User: The target is a DUF1902 domain-containing protein from Campylobacterales: MPAIFTANVEESDNDTWVIRLTDTEDTRQVICKDMDDFSKQLALMSEDYGSDIEVQWSKDDDVTDEHFYELHQQMAKIKEDLDLDD
The starting antibody Fv is: VH: QVQLVESGGGVVRPGRSLRLSCAASGFIFSAKDMNWVRQAPGKGLEWVAYISSRSSYIYYRDSVKGRFTISRDDSKNTLYLQMNSLRTEDTAVYYCARQSPEFISFGGPAIYLDVWGLGTTVTVSS VL: DIVMTQSPLSLSVTPGEPASISCRSSQSVKDSQGLTYLDWYLQKPGHSPQLLIYLVSKRFSGVPDRFSGSGSGTEYTLKISRVEAEDVGVYYCMQLLEYPYTFGQGTKLEIK

Here is the predicted structure of the unmutated complex.
């Protein structure tokens, strides 16, 4: 039974966006400024669960499609970097 | 209730201009990429133009490039299509359509046109 | 431009029987991440188009499960397992990989 994290994308000040990462088991929460920060914070927060985790993504209704595409570009780059490291 | 309502269609002679409007309600218009799609009488769907949520990216089909201008006024929740130098082949019902990207379980984004307006008819005839 | 070609262009089906509509793209509509940007839309008589299927096979919210999509490479299929009277209209495939976005010619589905 995996530990469930939620990752909600939110508009932020200065026409930027952030990711609110929440551990649903203990309600710990951190604001990640980008996908690199998200990957670091998720690794730290999930340390005690090992690899048995699941992330459920969502976004606020006011997140612009342009920002949503930026997020996905960053996700794709991280996925490619991980594939190269294995 | 999510809704798109077009207006501004009419009957005009070739070479004239029309401005179409698309009024949006029930969602945060300024967050969404938008499209114009047209349909000639008895024919299929044809994509016309796209504008991104912040107007950073604008694309047109080749046959309208230089004659049509897509724009948006987020303070009025309204999408526009300025159609200049109209030709008989521009005769169609014009729809505005909301583009929605979405998360999927293993990557993304999914991209689709999930909300369509009712259409407004443009007739260009001599 | 990516050309989308549908067949048949017209289809007459007895209620309760299956229907199958094909769509062929002139080139791959798969992106570098492996996602295939192929949608299906239905335009009922007198109505605006409505989304049925996205990413080849994913049903949009509220679309009945009698609709299914499949395909790979440059060939895609929309199937209706049991046609109902409300399914009458024109079906369009659409690629959203690159601009200009392009539709197939449409397939008119009628009840006989």
């Amino acid at each position: 039974m995996p530990a469930i994290f939620t990752a909600n994308v939110e508009e932020s000040d200065n026409d930027t966006w952030v990711i609110r990462l929440t551990d649903t088991e203990d309600t710990r929460q951190v604001i990640c400024k980008d996908m690199d920060d998200f990957s670091k914070q998720l690794a730290l927060m999930s340390e005690d669960y090992g690899s048995d985790i699941e992330v459920q993504w969502s976004k606020d209704d006011d997140v612009t499609d342009e920002h949503f595409y930026e997020l996905h570009q960053q996700m794709a780059k991280i996925k490619e970097d991980l594939d190269l490291d294995d | 209730q999510v809704q798109l309502v077009e207006s501004g269609g009419g009957v005009v002679r070739p070479g004239r201009s029309l401005r179409l409007s698309c009024a949006a309600s029930g969602f945060i218009f300024s967050a969404k990429d938008m499209n114009w799609v047209r349909q000639a009488p008895g024919k299929g769907l044809e994509w016309v133009a796209y504008i991104s949520s912040r107007s950073s990216y604008i694309y047109y089909r080749d046959s309208v490039k230089g004659r049509f201008t897509i724009s948006r006024d987020d303070s009025k929740n309204t999408l526009y299509l300025q159609m200049n130098s109209l030709r008989t082949e521009d005769t169609a019902v014009y729809y505005c359509a909301r583009q929605s990207p979405e998360f999927i379980s293993f990557g993304g984004p999914a991209i689709y046109l999930d909300v369509w307006g009712l259409g407004t008819t443009v007739t260009v005839s001599s | 431009d990516i050309v989308m070609t549908q067949s048949p262009l017209s289809l007459s089906v007895t209620p309760g029987e299956p229907a199958s509509i094909s769509c062929r793209s002139s080139q791959s509509v798969k992106d570098s991440q492996g996602l295939t940007y192929l949608d299906w839309y239905l335009q009922k008589p007198g109505h605006s188009p409505q989304l049925l299927i996205y990413l080849v096979s994913k049903r949009f919210s509220g679309v009945p499960d009698r609709f299914s999509g499949s395909g790979s490479g440059t060939e895609y299929t929309l199937k209706i397992s049991r046609v109902e009277a409300e399914d009458v209209g024109v079906y369009y495939c659409m690629q959203l990989l690159e601009y200009p976005y392009t539709f197939g010619q449409g397939t008119k589905l009628e009840i006989k």
Where do they meet?

Expert: All structures and binding effects here are inferred by computation, not observed. Numbering runs sequentially along each chain. Heavy-chain CDR-H1 and CDR-H2 face the target's acidic D61, D62, D65 and E66, while CDR-H3 lies against its helical F68, Y69, L71 and H72 and the strand from W57 to K59.

User: What does heavy-chain F103V do in the first round?

Expert: It is predicted to bind far worse. F103 rests against target W57, S58, K59, F68, L71 and H72, whereas the valine variant has no reliable placement. Valine is probably too short to span that surface.

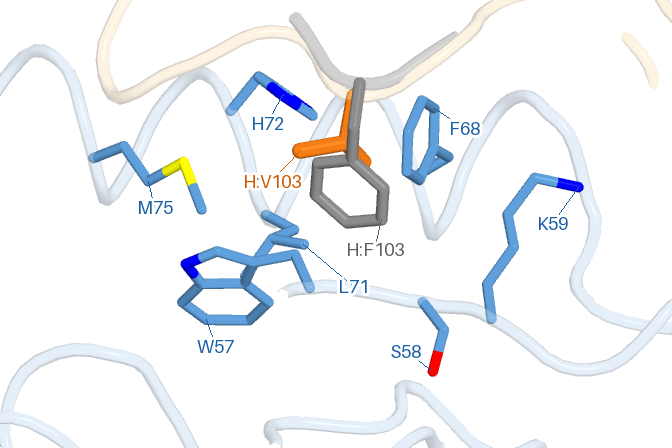
Heavy-chain F103V is shown with the old side chain gray, the new one orange, and target residues including W57, F68 and L71 blue. The close-ups each come from a single predicted structure, whose polar contacts are dashed; some don't hold up in repeat predictions, and the text doesn't count them.

User: And heavy-chain R54Y with F103W?

Expert: Computed binding drops steeply, and the model cannot settle on a complex. Tyrosine cannot keep R54's salt bridge to target D15, and tryptophan may be too bulky at 103, but the effects are not separated.

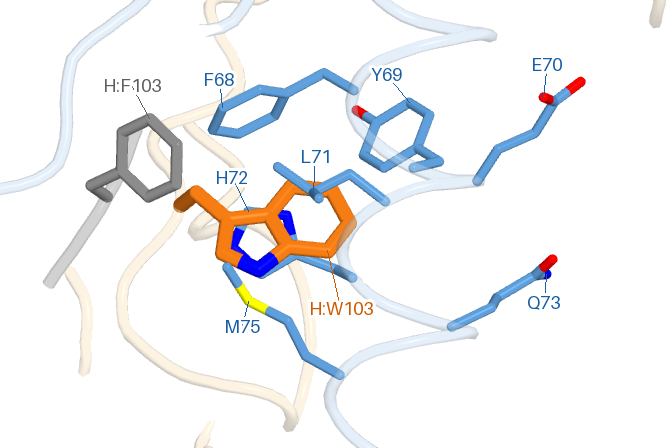
Heavy-chain F103W is overlaid on the earlier pose beside target F68, L71 and H72.

User: What about heavy-chain G108S with P109Y?

Expert: This is a far better predicted binder and becomes the incumbent. Like the proline, Y109 sits against target F68, Y69 and H72, while position 108 still only grazes H72. Heavy-chain D33 gains a hydrogen bond to target Y69, and heavy-chain F106 a backbone hydrogen bond to target K79, though light-chain Q33 leaves target A76. A broad ring plausibly suits this aromatic patch, but neither mutation can be credited alone.

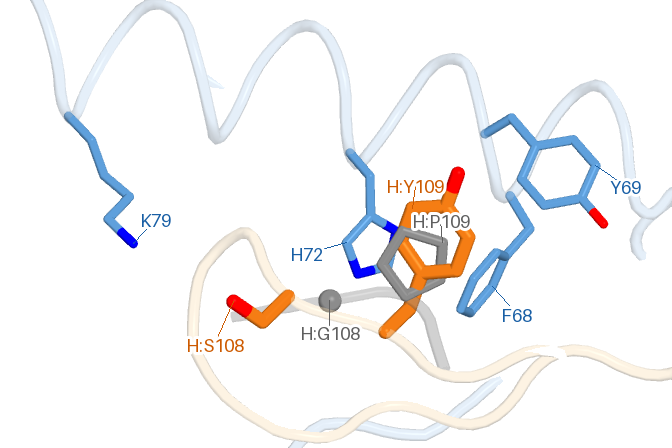
Heavy-chain P109Y and G108S appear with target F68, Y69, H72 and K79.

User: How do heavy-chain S55R and F106L fare on that background?

Expert: The calculation disfavors them. R55 adds a backbone hydrogen bond to target E66. However, F106 covers target M35, M75, I78 and K79, and leucine reaches only M75 and K79. Heavy-chain F103 also loses some packing, so reduced hydrophobic coverage may be the cost.

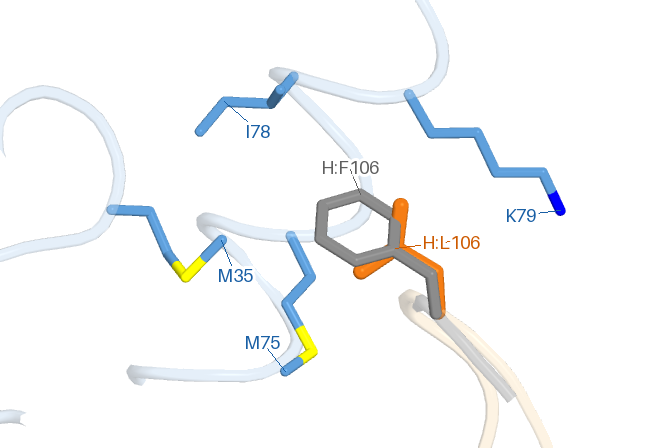
Heavy-chain F106L appears with target M35, M75, I78 and K79.

User: What happens with heavy-chain Q99K?

Expert: It is predicted to bind better and is carried forward. Both side chains only brush target D65 and Y69, and heavy-chain I111 eases away from Y69, so the contacts do not explain the gain. Positive charge near an acidic surface may help.

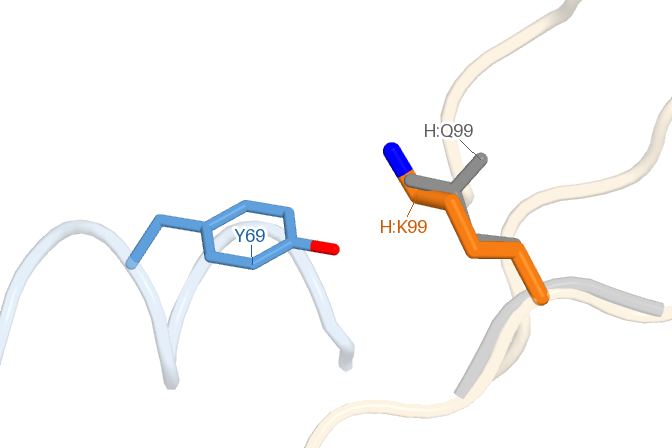
Heavy-chain Q99K is drawn beside target Y69.

User: And heavy-chain S53R with F103M?

Expert: The pair is expected to reduce affinity greatly, and no dependable complex emerges. Arginine may crowd the spot where S53 hydrogen-bonds to the backbone of target E66, and methionine lacks F103's flat ring. Either could be responsible.

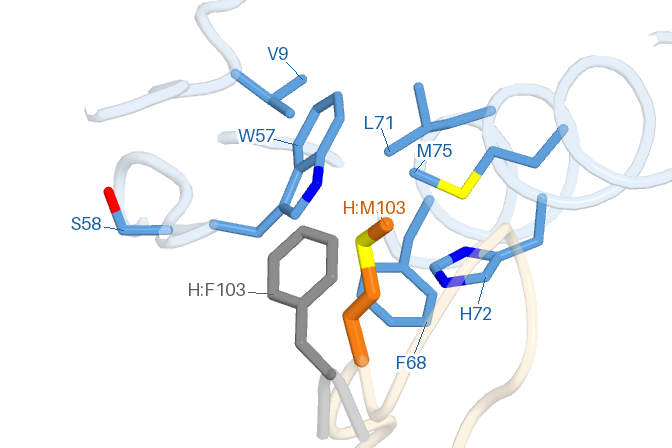
Heavy-chain F103M is overlaid on the earlier pose near target W57, F68 and L71.

User: What about heavy-chain R54K with F106R?

Expert: Computed binding goes down. K54 keeps the salt bridge to target D15 and adds a hydrogen bond to H67. R106 makes no lasting contact, giving up target M35, M75, I78 and K79. Losing that largely nonpolar patch seems the likelier cause.

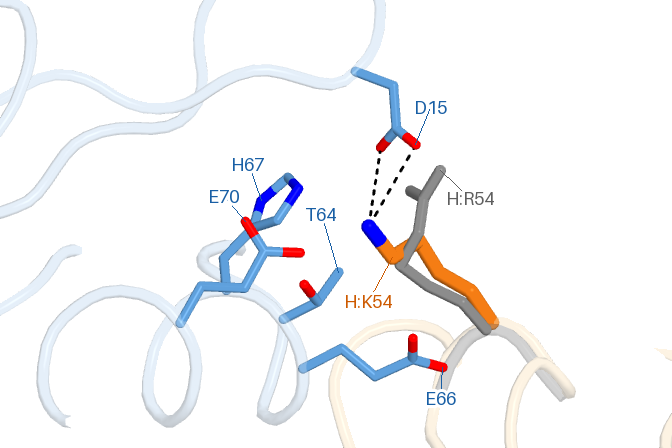
Heavy-chain R54K appears with target D15, E66 and H67.

User: How does heavy-chain S53H do?

Expert: It is a much poorer predicted binder. Histidine leans on target T64 and E66 but loses serine's hydrogen bond to the E66 backbone. Hydrogen bonds from heavy-chain S52 to target E66 and heavy-chain D33 to target Y69 also disappear, suggesting that the ring disturbs its neighbors.

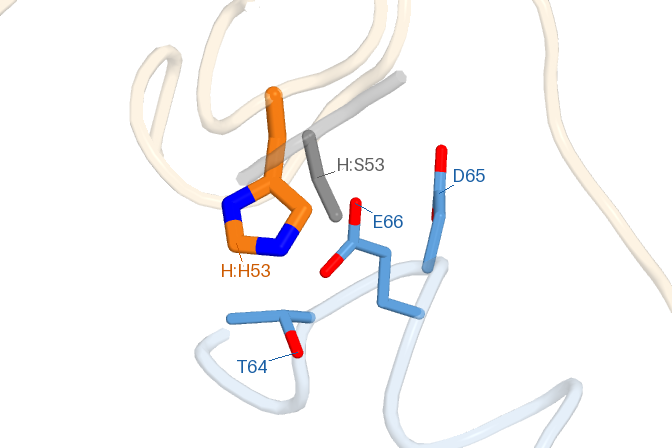
Heavy-chain S53H is drawn with target T64, D65 and E66.

User: And heavy-chain A31K?

Expert: The calculation strongly disfavors it. A31 nestles against target D62 and shares a backbone-to-backbone hydrogen bond with D65. The lysine variant cannot be placed reliably, despite the acidic surroundings, perhaps for lack of room.

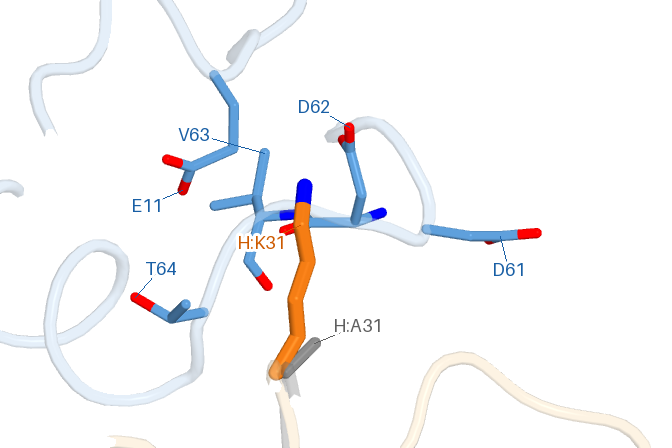
Heavy-chain A31K is overlaid on the earlier pose near target D61, D62 and T64.

User: What about heavy-chain A31Y?

Expert: It too is predicted to bind far worse, with its position on the target uncertain. Two chemically different large residues fare alike, which suggests that the close backbone approach needs a small one.

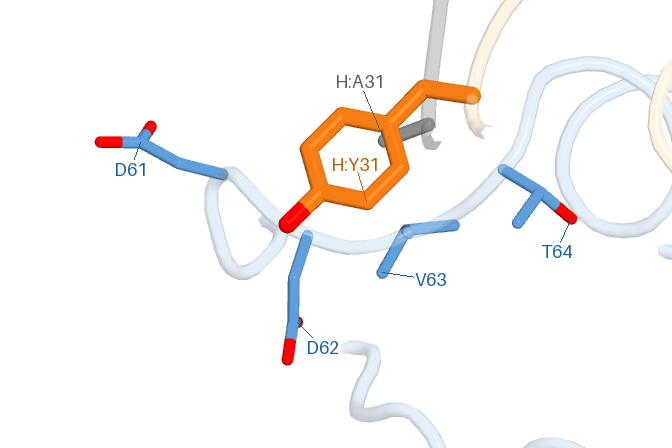
Heavy-chain A31Y appears with target D61, D62, V63 and T64.

User: What comes of heavy-chain K32T with S52R?

Expert: Computed binding falls sharply, leaving no trustworthy arrangement. Threonine removes K32's salt bridge to target D65, and arginine replaces a serine that hydrogen-bonds to target E66. This round cannot apportion the loss.

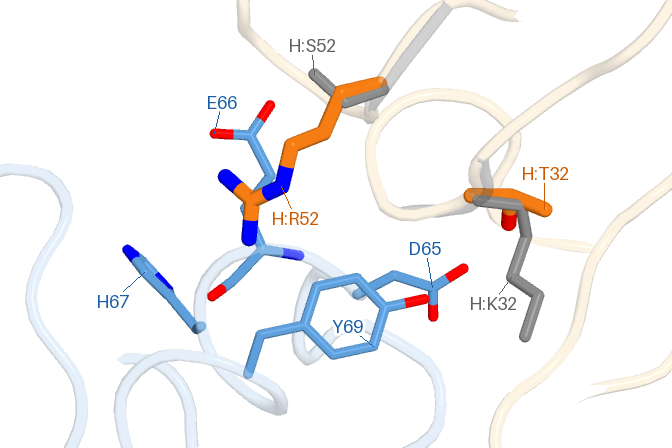
Heavy-chain S52R and K32T are overlaid on the earlier pose beside target D65, E66 and Y69.

User: And heavy-chain I111Q?

Expert: It is expected to reduce affinity severely. I111 only skims target Y69, so direct contacts do not explain why the variant lacks a clear binding mode. Isoleucine might support the shape of CDR-H3.

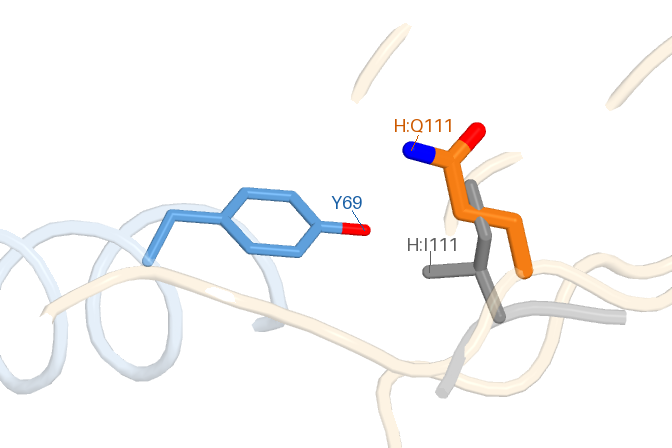
Heavy-chain I111Q is overlaid on the earlier pose near target Y69.

User: How do heavy-chain R54N and S108H fare?

Expert: Predicted binding is about unchanged, so the incumbent stays. N54 still touches target E66 but loses the D15 salt bridge, and several CDR-H2 hydrogen bonds to E66 vanish. H108 gains a hydrogen bond to target K79. These changes may offset each other or simply matter little.

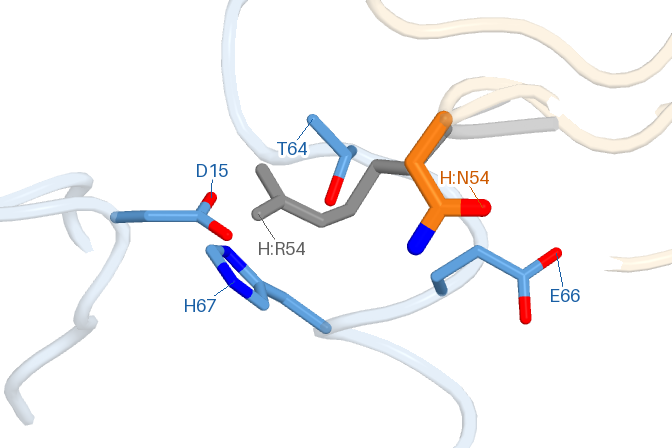
Heavy-chain R54N appears with target D15, T64 and E66.

User: What does heavy-chain R54G do alone?

Expert: Computed binding stays about level, and the mutation is not kept. Glycine retains the backbone hydrogen bond to target E66 while shedding arginine's packing and its salt bridge to D15. That side chain looks dispensable, which points further toward F103W and F106R in the earlier paired losses.

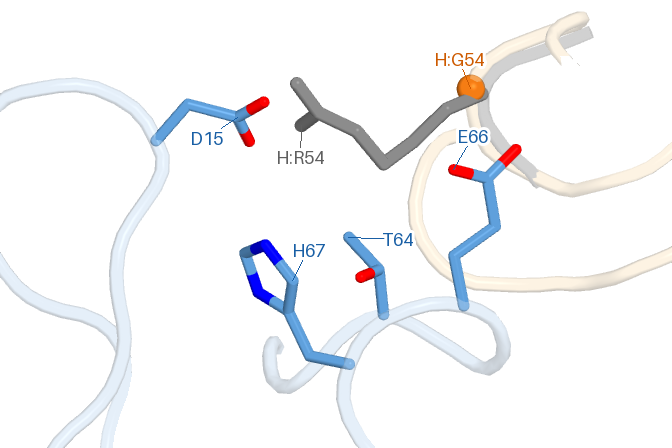
Heavy-chain R54G is drawn with target D15, T64 and E66.

User: And heavy-chain S52R alone?

Expert: The calculation rates it about equal to the incumbent, which remains. Arginine trades serine's hydrogen bond to target E66 for a salt bridge and reaches Y69, while heavy-chain R54 and Y57 give up contacts with E66. This tolerance implicates K32T, alone or in combination, in the earlier drop.

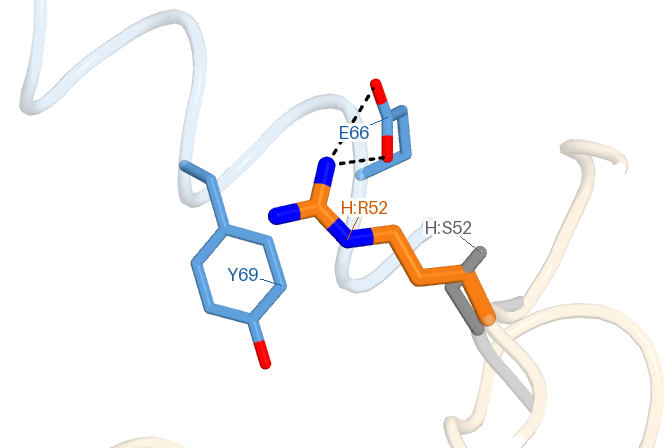
Heavy-chain S52R appears beside target E66 and Y69.

User: What about heavy-chain S53H with R54D?

Expert: This is a far poorer predicted binder, with no well-defined placement. S53H already carries a large penalty alone, where it loses the hydrogen bond to target E66. Aspartate may add repulsion from target D15 and E66, but its share is unknown.

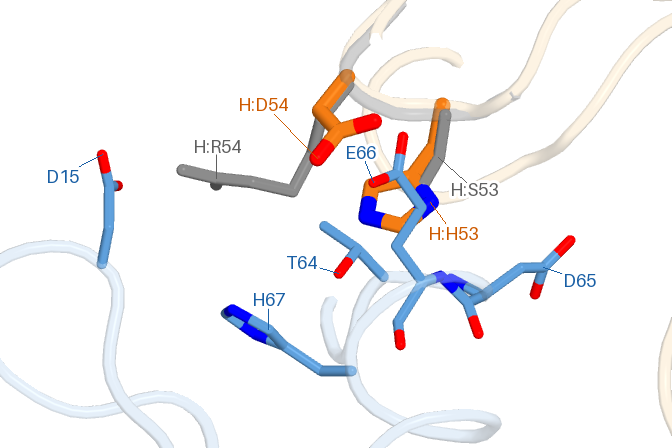
Heavy-chain R54D and S53H are overlaid on the earlier pose near target D15, D65 and E66.

User: Which design is best overall?

Expert: The one with heavy-chain Q99K, G108S and P109Y is predicted to bind far better than the start, with a confidently modelled interface. Its sequence is: VH: QVQLVESGGGVVRPGRSLRLSCAASGFIFSAKDMNWVRQAPGKGLEWVAYISSRSSYIYYRDSVKGRFTISRDDSKNTLYLQMNSLRTEDTAVYYCARKSPEFISFGSYAIYLDVWGLGTTVTVSS VL: DIVMTQSPLSLSVTPGEPASISCRSSQSVKDSQGLTYLDWYLQKPGHSPQLLIYLVSKRFSGVPDRFSGSGSGTEYTLKISRVEAEDVGVYYCMQLLEYPYTFGQGTKLEIK

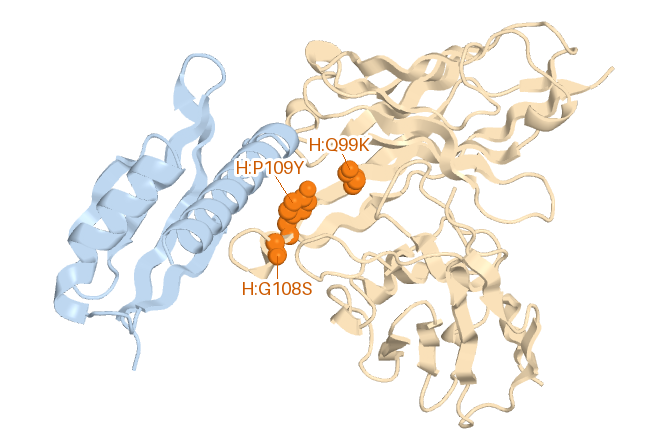
The final complex shows the target in pale blue and the binder in pale orange, with heavy-chain Q99K, G108S and P109Y as orange spheres.

User: What does this target want from a binder?

Expert: The predictions favor aromatic side chains in heavy-chain CDR-H3: F103 against target W57, F68 and L71, F106 against target M35, M75 and I78, and Y109, introduced together with S108, against target F68, Y69 and H72.

Around the target's acidic D62, D65 and E66, they favor small heavy-chain residues at 31 and 53, which preserve hydrogen bonds to the target backbone, and lysine at 99 and probably 32. Extra salt bridges are no guarantee, since adding arginine at heavy-chain 52 or removing it at 54 changes little.

The heavy-chain changes they argue against are bulk at 31 or 53, glutamine in place of I111, and replacing F103 or, less certainly, F106.